Researcher: How does a small helical binder grip a surface where aromatic side chains lie among acidic and basic ones? That is the problem posed by this site on the addiction module toxin RelE.

Target: MTFNIDFDERAFKEWKNLDKTIRDQFKKKLRKLQHNPYTGATRLHGDLAGCFKIKLRASGFRLIYKVIDEEIVIWGIAVGKRERSNVYNIASERMR

Starting minibinder: SRERVDAIRRSPPFRARMPFAVQVLMEAEDSGRAPSPAVRLVEREYDRFVAGLEALEAAADAQ

Predicted starting complex, target first:
């Protein structure tokens, strides 16, 4: 079973603003999640309970996402850094 | 209302109609080449969806 990738439309704007190198690094991790979205996944808590993150260690970019099992979709909620855009706060606002 | 906007944002009818739209657009963006007619159709439908969400959000905020 292979999950599809989708984004909140605001998150897709953030995705398109990334450098291609950063997008390629995320795509490599997303391809693994598409085959097994829960194995090795980093679960979030609090306002983002039920969501997960992908963190790119070198660049500090994070992608916050949710798994929608009934639609077979990995749904991107927000993309950015903690420091500059505070991606966790942005994702929390979108999930309210 | 805000709940209505969020429901449309996650709506199965759009995803059922264009289930691979975002994946298609992601690959086209990374290619760096001019979009094909098929990709342009996907872009137009996606932009229409986004514009509809933005209009509903603006109407909800005006209340």
């Amino acid at each position: 079973m292979t999950f599809n990738i989708d984004f909140d439309e605001r998150a897709f704007k953030e995705w398109k603003n990334l450098d291609k190198t950063i997008r390629d690094q995320f795509k490599k991790k997303l391809r693994k999640l598409q085959h097994n979205p829960y194995t090795g996944a980093t679960r979030l808590h609090g306002d983002l309970a039920g969501c997960f993150k992908i963190k790119l260690r070198a660049s500090g970019f994070r992608l916050i996402y949710k798994v929608i099992d009934e639609e077979i979709v990995i749904w991107g909620i927000a993309v950015g850094k903690r420091e500059r855009s505070n991606v966790y706060n942005i994702a929390s606002e979108r999930m309210r | 209302s805000r709940e209505r906007v969020d429901a449309i944002r996650r709506s199965p009818p759009f995803r059922a109609r264009m289930p691979f739209a975002v994946q298609v657009l992601m690959e086209a963006e990374d290619s760096g080449r001019a979009p094909s007619p098929a990709v342009r159709l996907v872009e137009r439908e996606y932009d229409r969806f986004v514009a509809g969400l933005e209009a509903l959000e603006a109407a909800a905020d005006a209340q």

Modeller: Covering such a surface strips water from charges as well as from rings. All structures and binding effects here are computed, not measured, and may be mistaken.

Researcher: Start with Q23N in helix 2. The glutamine rests against target N4 and hydrogen-bonds to the I5 backbone.

Modeller: It is predicted to bind worse than the start. Asparagine only grazes both residues, probably because it is one carbon shorter.

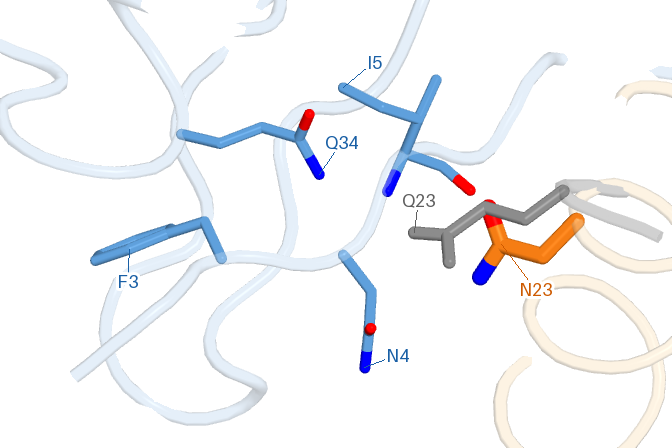
Q23N, with the old side chain gray, the new one orange and target F3, N4, I5 and Q34 blue. Each close-up shows one of several predicted models, with close polar atoms joined by dashes; some don't hold up in repeat predictions, and the text doesn't count them.

Researcher: And R9W in helix 1? The arginine forms salt bridges with target D8 and E9 and lies against the like-charged R10.

Modeller: It underperforms badly in silico. The variant cannot be placed reliably, so blaming lost charge pairing is an inference.

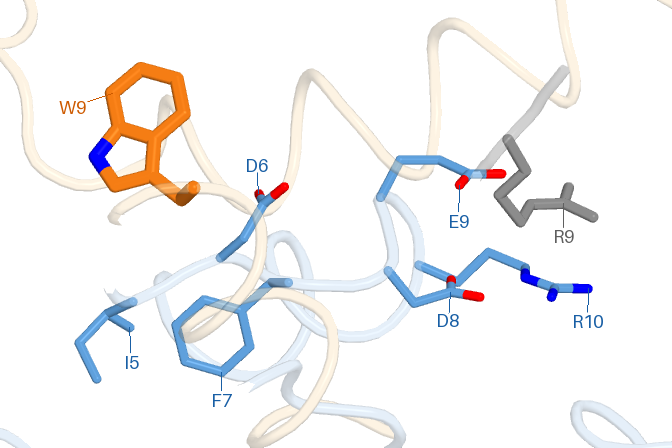
R9W overlaid on the earlier pose, beside target I5 through R10.

Researcher: What about R10Q/F20I? Binder R10 skims target W75, R94 and M95, while F20 contacts target N4.

Modeller: The pair is expected to reduce affinity. No dependable binding arrangement emerges, and this step cannot separate the substitutions.

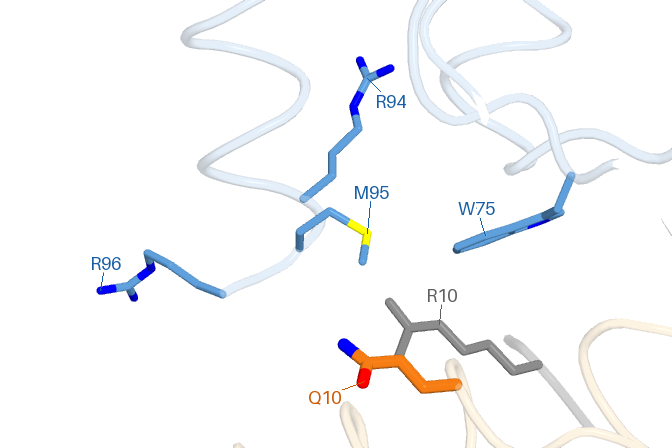
R10Q near target W75, R94, M95 and R96.

Researcher: P19R replaces a helix 2 proline with no stable target contact.

Modeller: It outperforms the start in silico and becomes the current lead. Arginine pairs with target D6 and E71 and touches V73, though binder Q23 loses its hydrogen bond. The charge may help, but so may simply removing proline from a helix.

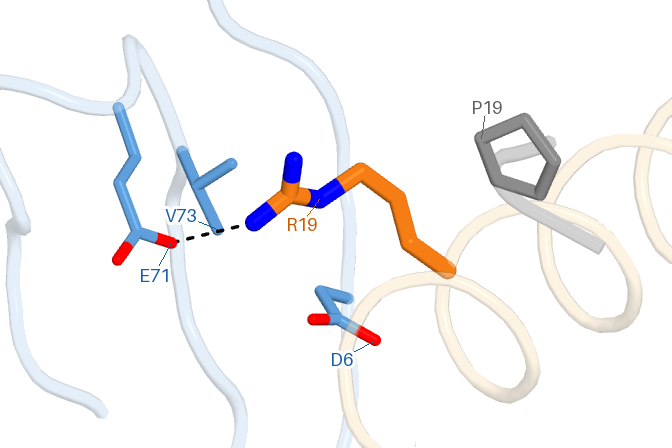
P19R, with the old binder overlaid on the new pose, near target D6, E71 and V73.

Researcher: On that lead, what does R9Y/R15K do? R9 pairs with target E9, and R15, in helix 2, with target D6 and E71.

Modeller: Binding becomes less likely, by the model. Neither replacement holds a steady contact, suggesting that the lost salt bridges matter, though their shares are unknown.

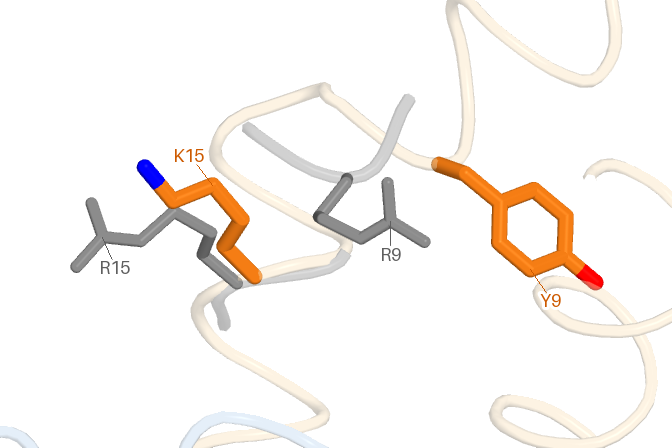
R9Y/R15K, with the old binder overlaid on the new pose and no target residue close enough to draw.

Researcher: Consider E29D/Y46F. E29 in helix 2 pairs with target R23 and K27; Y46 in helix 3 leans on target F12.

Modeller: Together they are expected to enhance affinity, and both join the current lead. D29 keeps those bridges and adds a backbone hydrogen bond with target K20, despite nearing the acidic D24. F46 still meets target F12. A shorter acid or a less polar ring could be responsible.

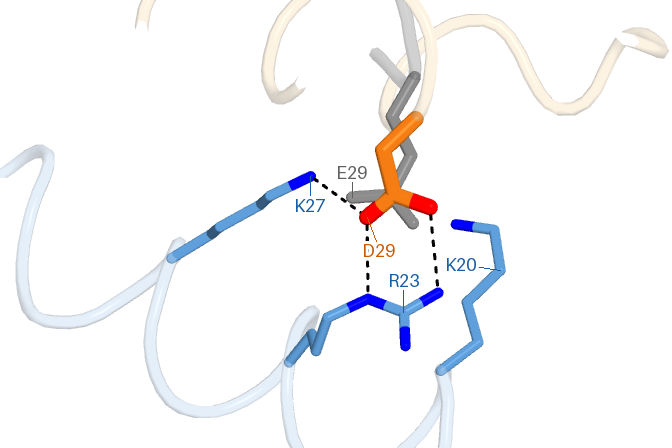
E29D beside target K20, R23 and K27.

Researcher: And A21F? This helix 2 alanine makes no lasting target contact.

Modeller: It is predicted to bind better and is carried forward. The ring only brushes target F12, but binder M18 now contacts F12, and F46 meets target K13 and K16, although salt bridges to K16 disappear. The benefit may be indirect, through altered helix packing.

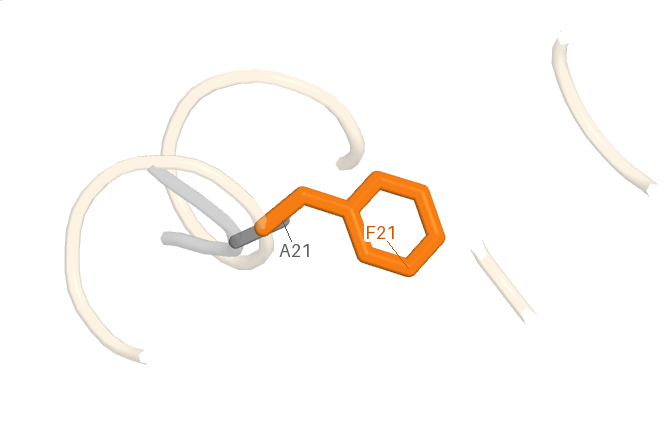
A21F, with no target residue close enough to draw.

Researcher: What of V22Y/D29Q, both in helix 2? V22 sits against target F7 and F12, and D29 pairs with target R23 and K27.

Modeller: Predicted binding is far worse. Tyrosine adds hydrogen bonds to the target backbone at F7 and E9, and glutamine at K16, but the D29 bridges vanish. Lost charge or crowding around the tyrosine could outweigh those gains.

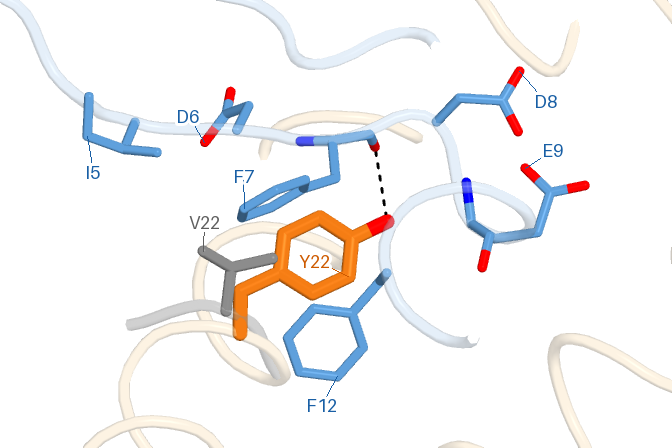
V22Y among target I5 through E9 and F12.

Researcher: What does R10Q do alone? That binder arginine now grazes target R96.

Modeller: Predicted affinity is about unchanged, so the current lead stays. Glutamine finds no steady partner. This points toward F20I in the earlier pair, although the background differs.

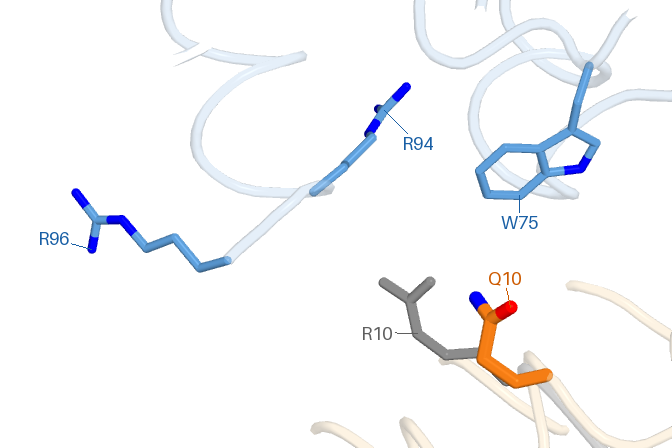
R10Q near target W75, R94 and R96.

Researcher: M26L changes a helix 2 residue nestled against target I5, F12, W15 and K27.

Modeller: It ties with the current lead in silico. Leucine retains I5 and W15, which may be enough hydrophobic contact.

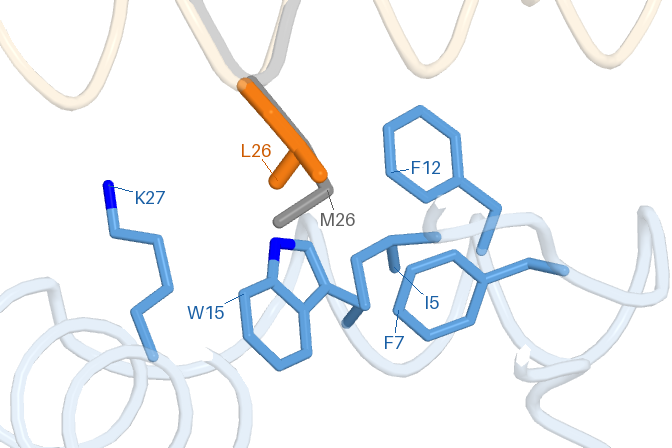
M26L among target I5, F7, F12, W15 and K27.

Researcher: And R19P/E54M? R19 now only skims target D6, E71 and V73, while E54 in helix 3 pairs with target K13.

Modeller: This is expected to reduce affinity sharply. Proline touches target D6, methionine scarcely reaches K13, and binder R9 and R15 lose their bridges to target D8 and E71 respectively. Restoring proline and removing the acid are both plausible causes.

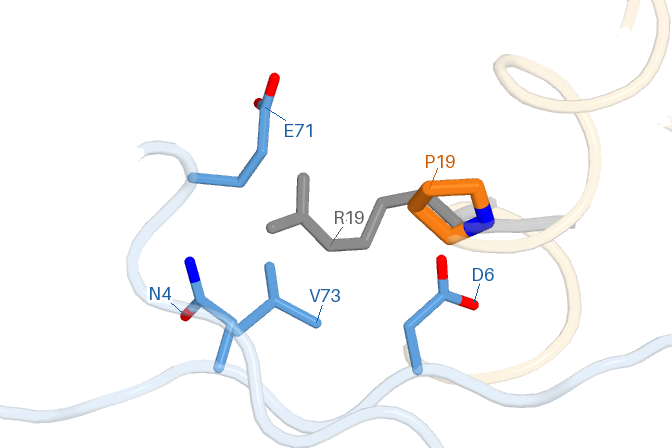
R19P near target N4, D6, E71 and V73.

Researcher: What about R4L, at a helix 1 position with no regular target partner?

Modeller: Predicted binding holds level. Leucine also stays out of the interface, which probably explains it.

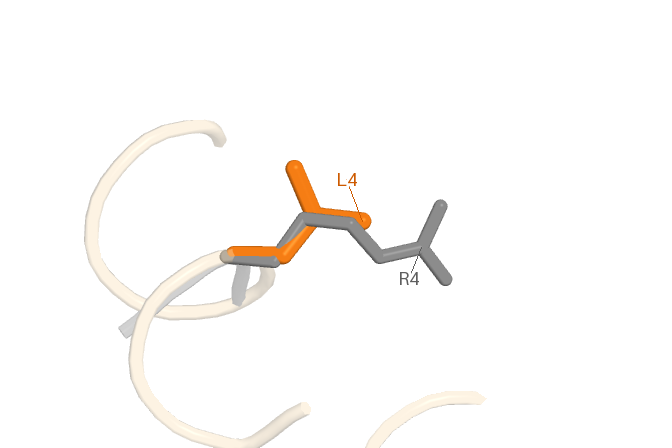
R4L, with no target residue within drawing range.

Researcher: Take R15Y/F46W. R15 bridges to target D6 and E71; F46 lies against target F12, K13 and K16.

Modeller: The pair underperforms in silico. Tryptophan keeps those contacts and adds target E9, but tyrosine forfeits the bridges, and binder M18 leaves target F12. Either the missing charge or the larger ring may be the cost.

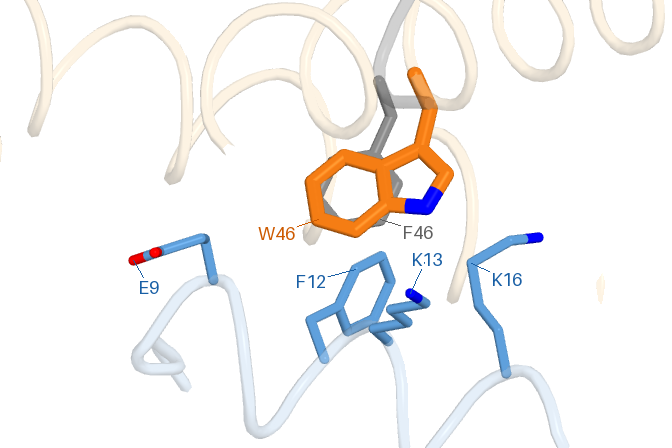
F46W beside target E9, F12, K13 and K16.

Researcher: And E45L? This helix 3 glutamate has no consistent target contact.

Modeller: Binding is about equally likely, by the model. Leucine has none either, and a new contact between binder V50 and target K13 brings no evident benefit.

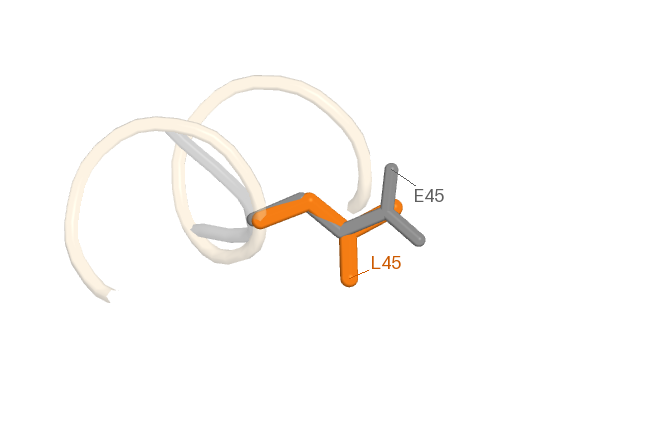
E45L, with no target residue near enough to show.

Researcher: R19K replaces the arginine that brushes target D6, E71 and V73.

Modeller: Expected affinity is much the same. Lysine only grazes target D6, so arginine's particular shape seems unnecessary here.

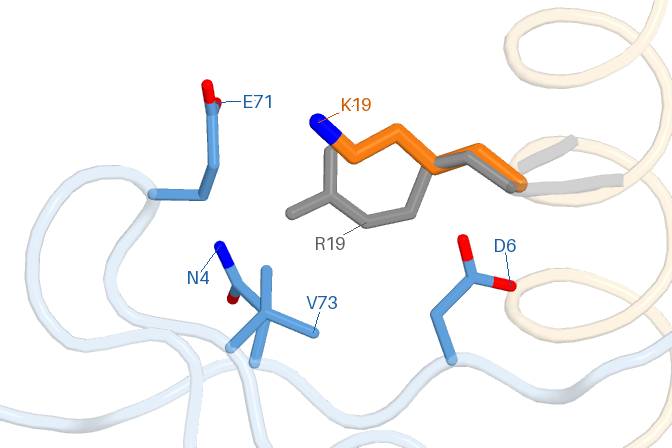
R19K near target N4, D6, E71 and V73.

Researcher: What about L53F, where helix 3 rests on target E9?

Modeller: It makes no appreciable difference in silico. Phenylalanine meets the same residue, and its extra bulk apparently finds nothing more to cover.

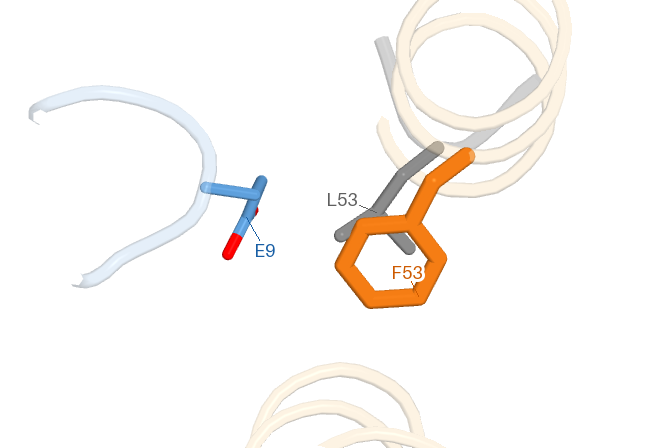
L53F beside target E9.

Researcher: E43Y changes a helix 3 residue that hardly reaches target K16.

Modeller: Predicted binding is comparable. Tyrosine settles against K16, and binder D47 regains a bridge to that lysine, but lost contacts at binder R9, R15 and L53 may offset this.

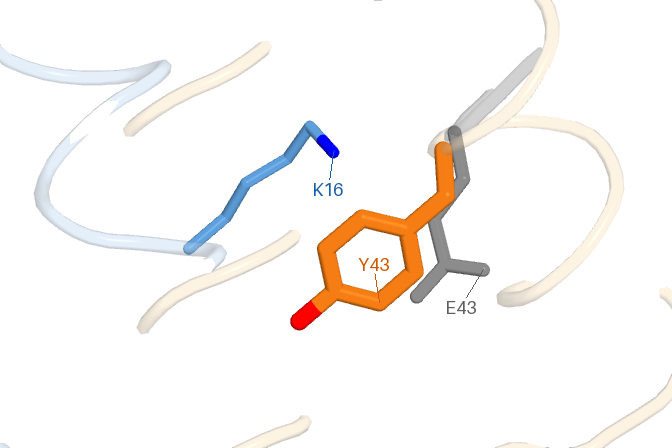
E43Y beside target K16.

Researcher: And D29G/D30F in helix 2? D29 pairs with target R23 and K27, and D30 with target K27 and R31.

Modeller: That variant is less likely to bind, by the model. Glycine makes no stable contact, and phenylalanine lies against target W15 and K16. Leaving the basic patch without these acids is a likely cause, though glycine may also loosen the helix.

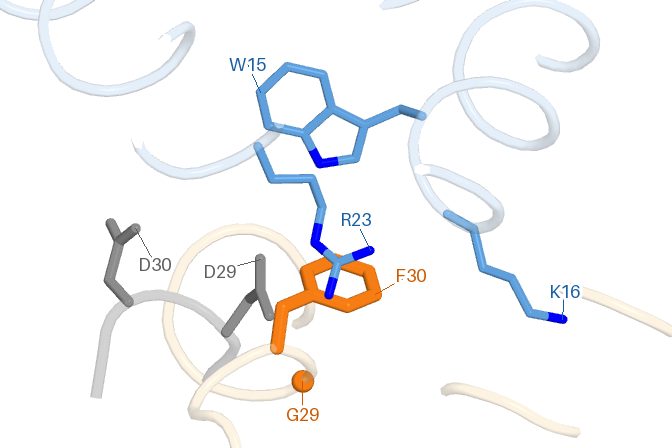
D29G/D30F, with the old binder overlaid on the new pose, near target W15, K16 and R23.

Researcher: How does R10I/R19W fare? Binder R10 skims target R96, and R19 skims target D6, E71 and V73.

Modeller: It roughly matches the current lead in silico and is not kept. Isoleucine has no steady partner, tryptophan covers target N4 and D6, and binder Q23 recovers its hydrogen bond. Avoiding proline at position 19 thus seems more important than supplying charge.

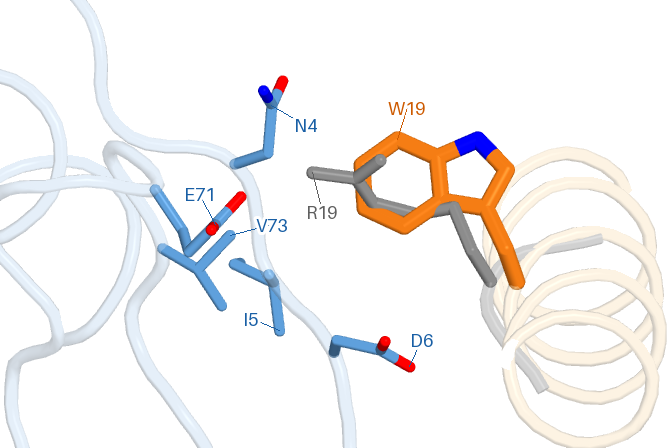
R19W near target N4, I5, D6, E71 and V73.

Researcher: Which design comes out best overall?

Modeller: The one carrying P19R/A21F/E29D/Y46F. It is predicted to bind far better than the start, with a confidently modelled interface.

Final sequence: SRERVDAIRRSPPFRARMRFFVQVLMEADDSGRAPSPAVRLVEREFDRFVAGLEALEAAADAQ

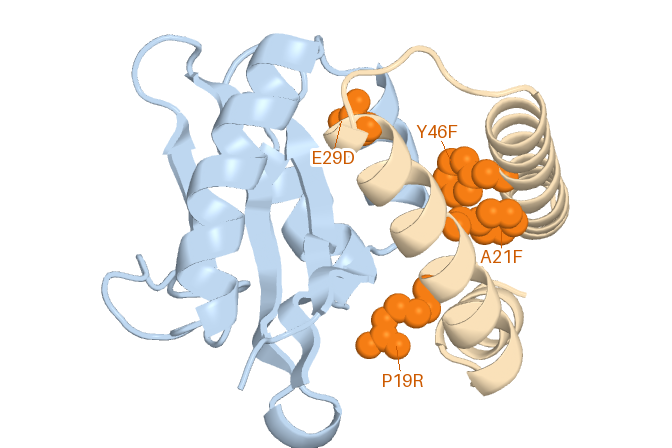
The final complex, with the target pale blue, the binder pale orange and the P19R/A21F/E29D/Y46F side chains as orange spheres.

Researcher: So what does this target want from a binder?

Modeller: The predictions favor a hydrophobic center bordered by complementary charges. Binder M18, V22, L25, M26 and F46 surround target F12, with M26 also reaching target I5 and W15. Leucine serves about as well at 26, and phenylalanine at 21 appears to help indirectly.

Around that center, they favor binder arginines at 9 and 15, facing target D8 and E9, and D6 and E71, respectively. Binder acids at 29 and 30 meet target R23, K27 and R31, while those at 54 and 57 meet target K13 and R10.

They also favor keeping glutamine at 23 over asparagine and avoiding proline at 19. Be wary of trading the charged positions for bulk: every step that replaced R9, R15 or E54, or removed the acid at 29, underperforms in silico, although most of those steps change more than one residue.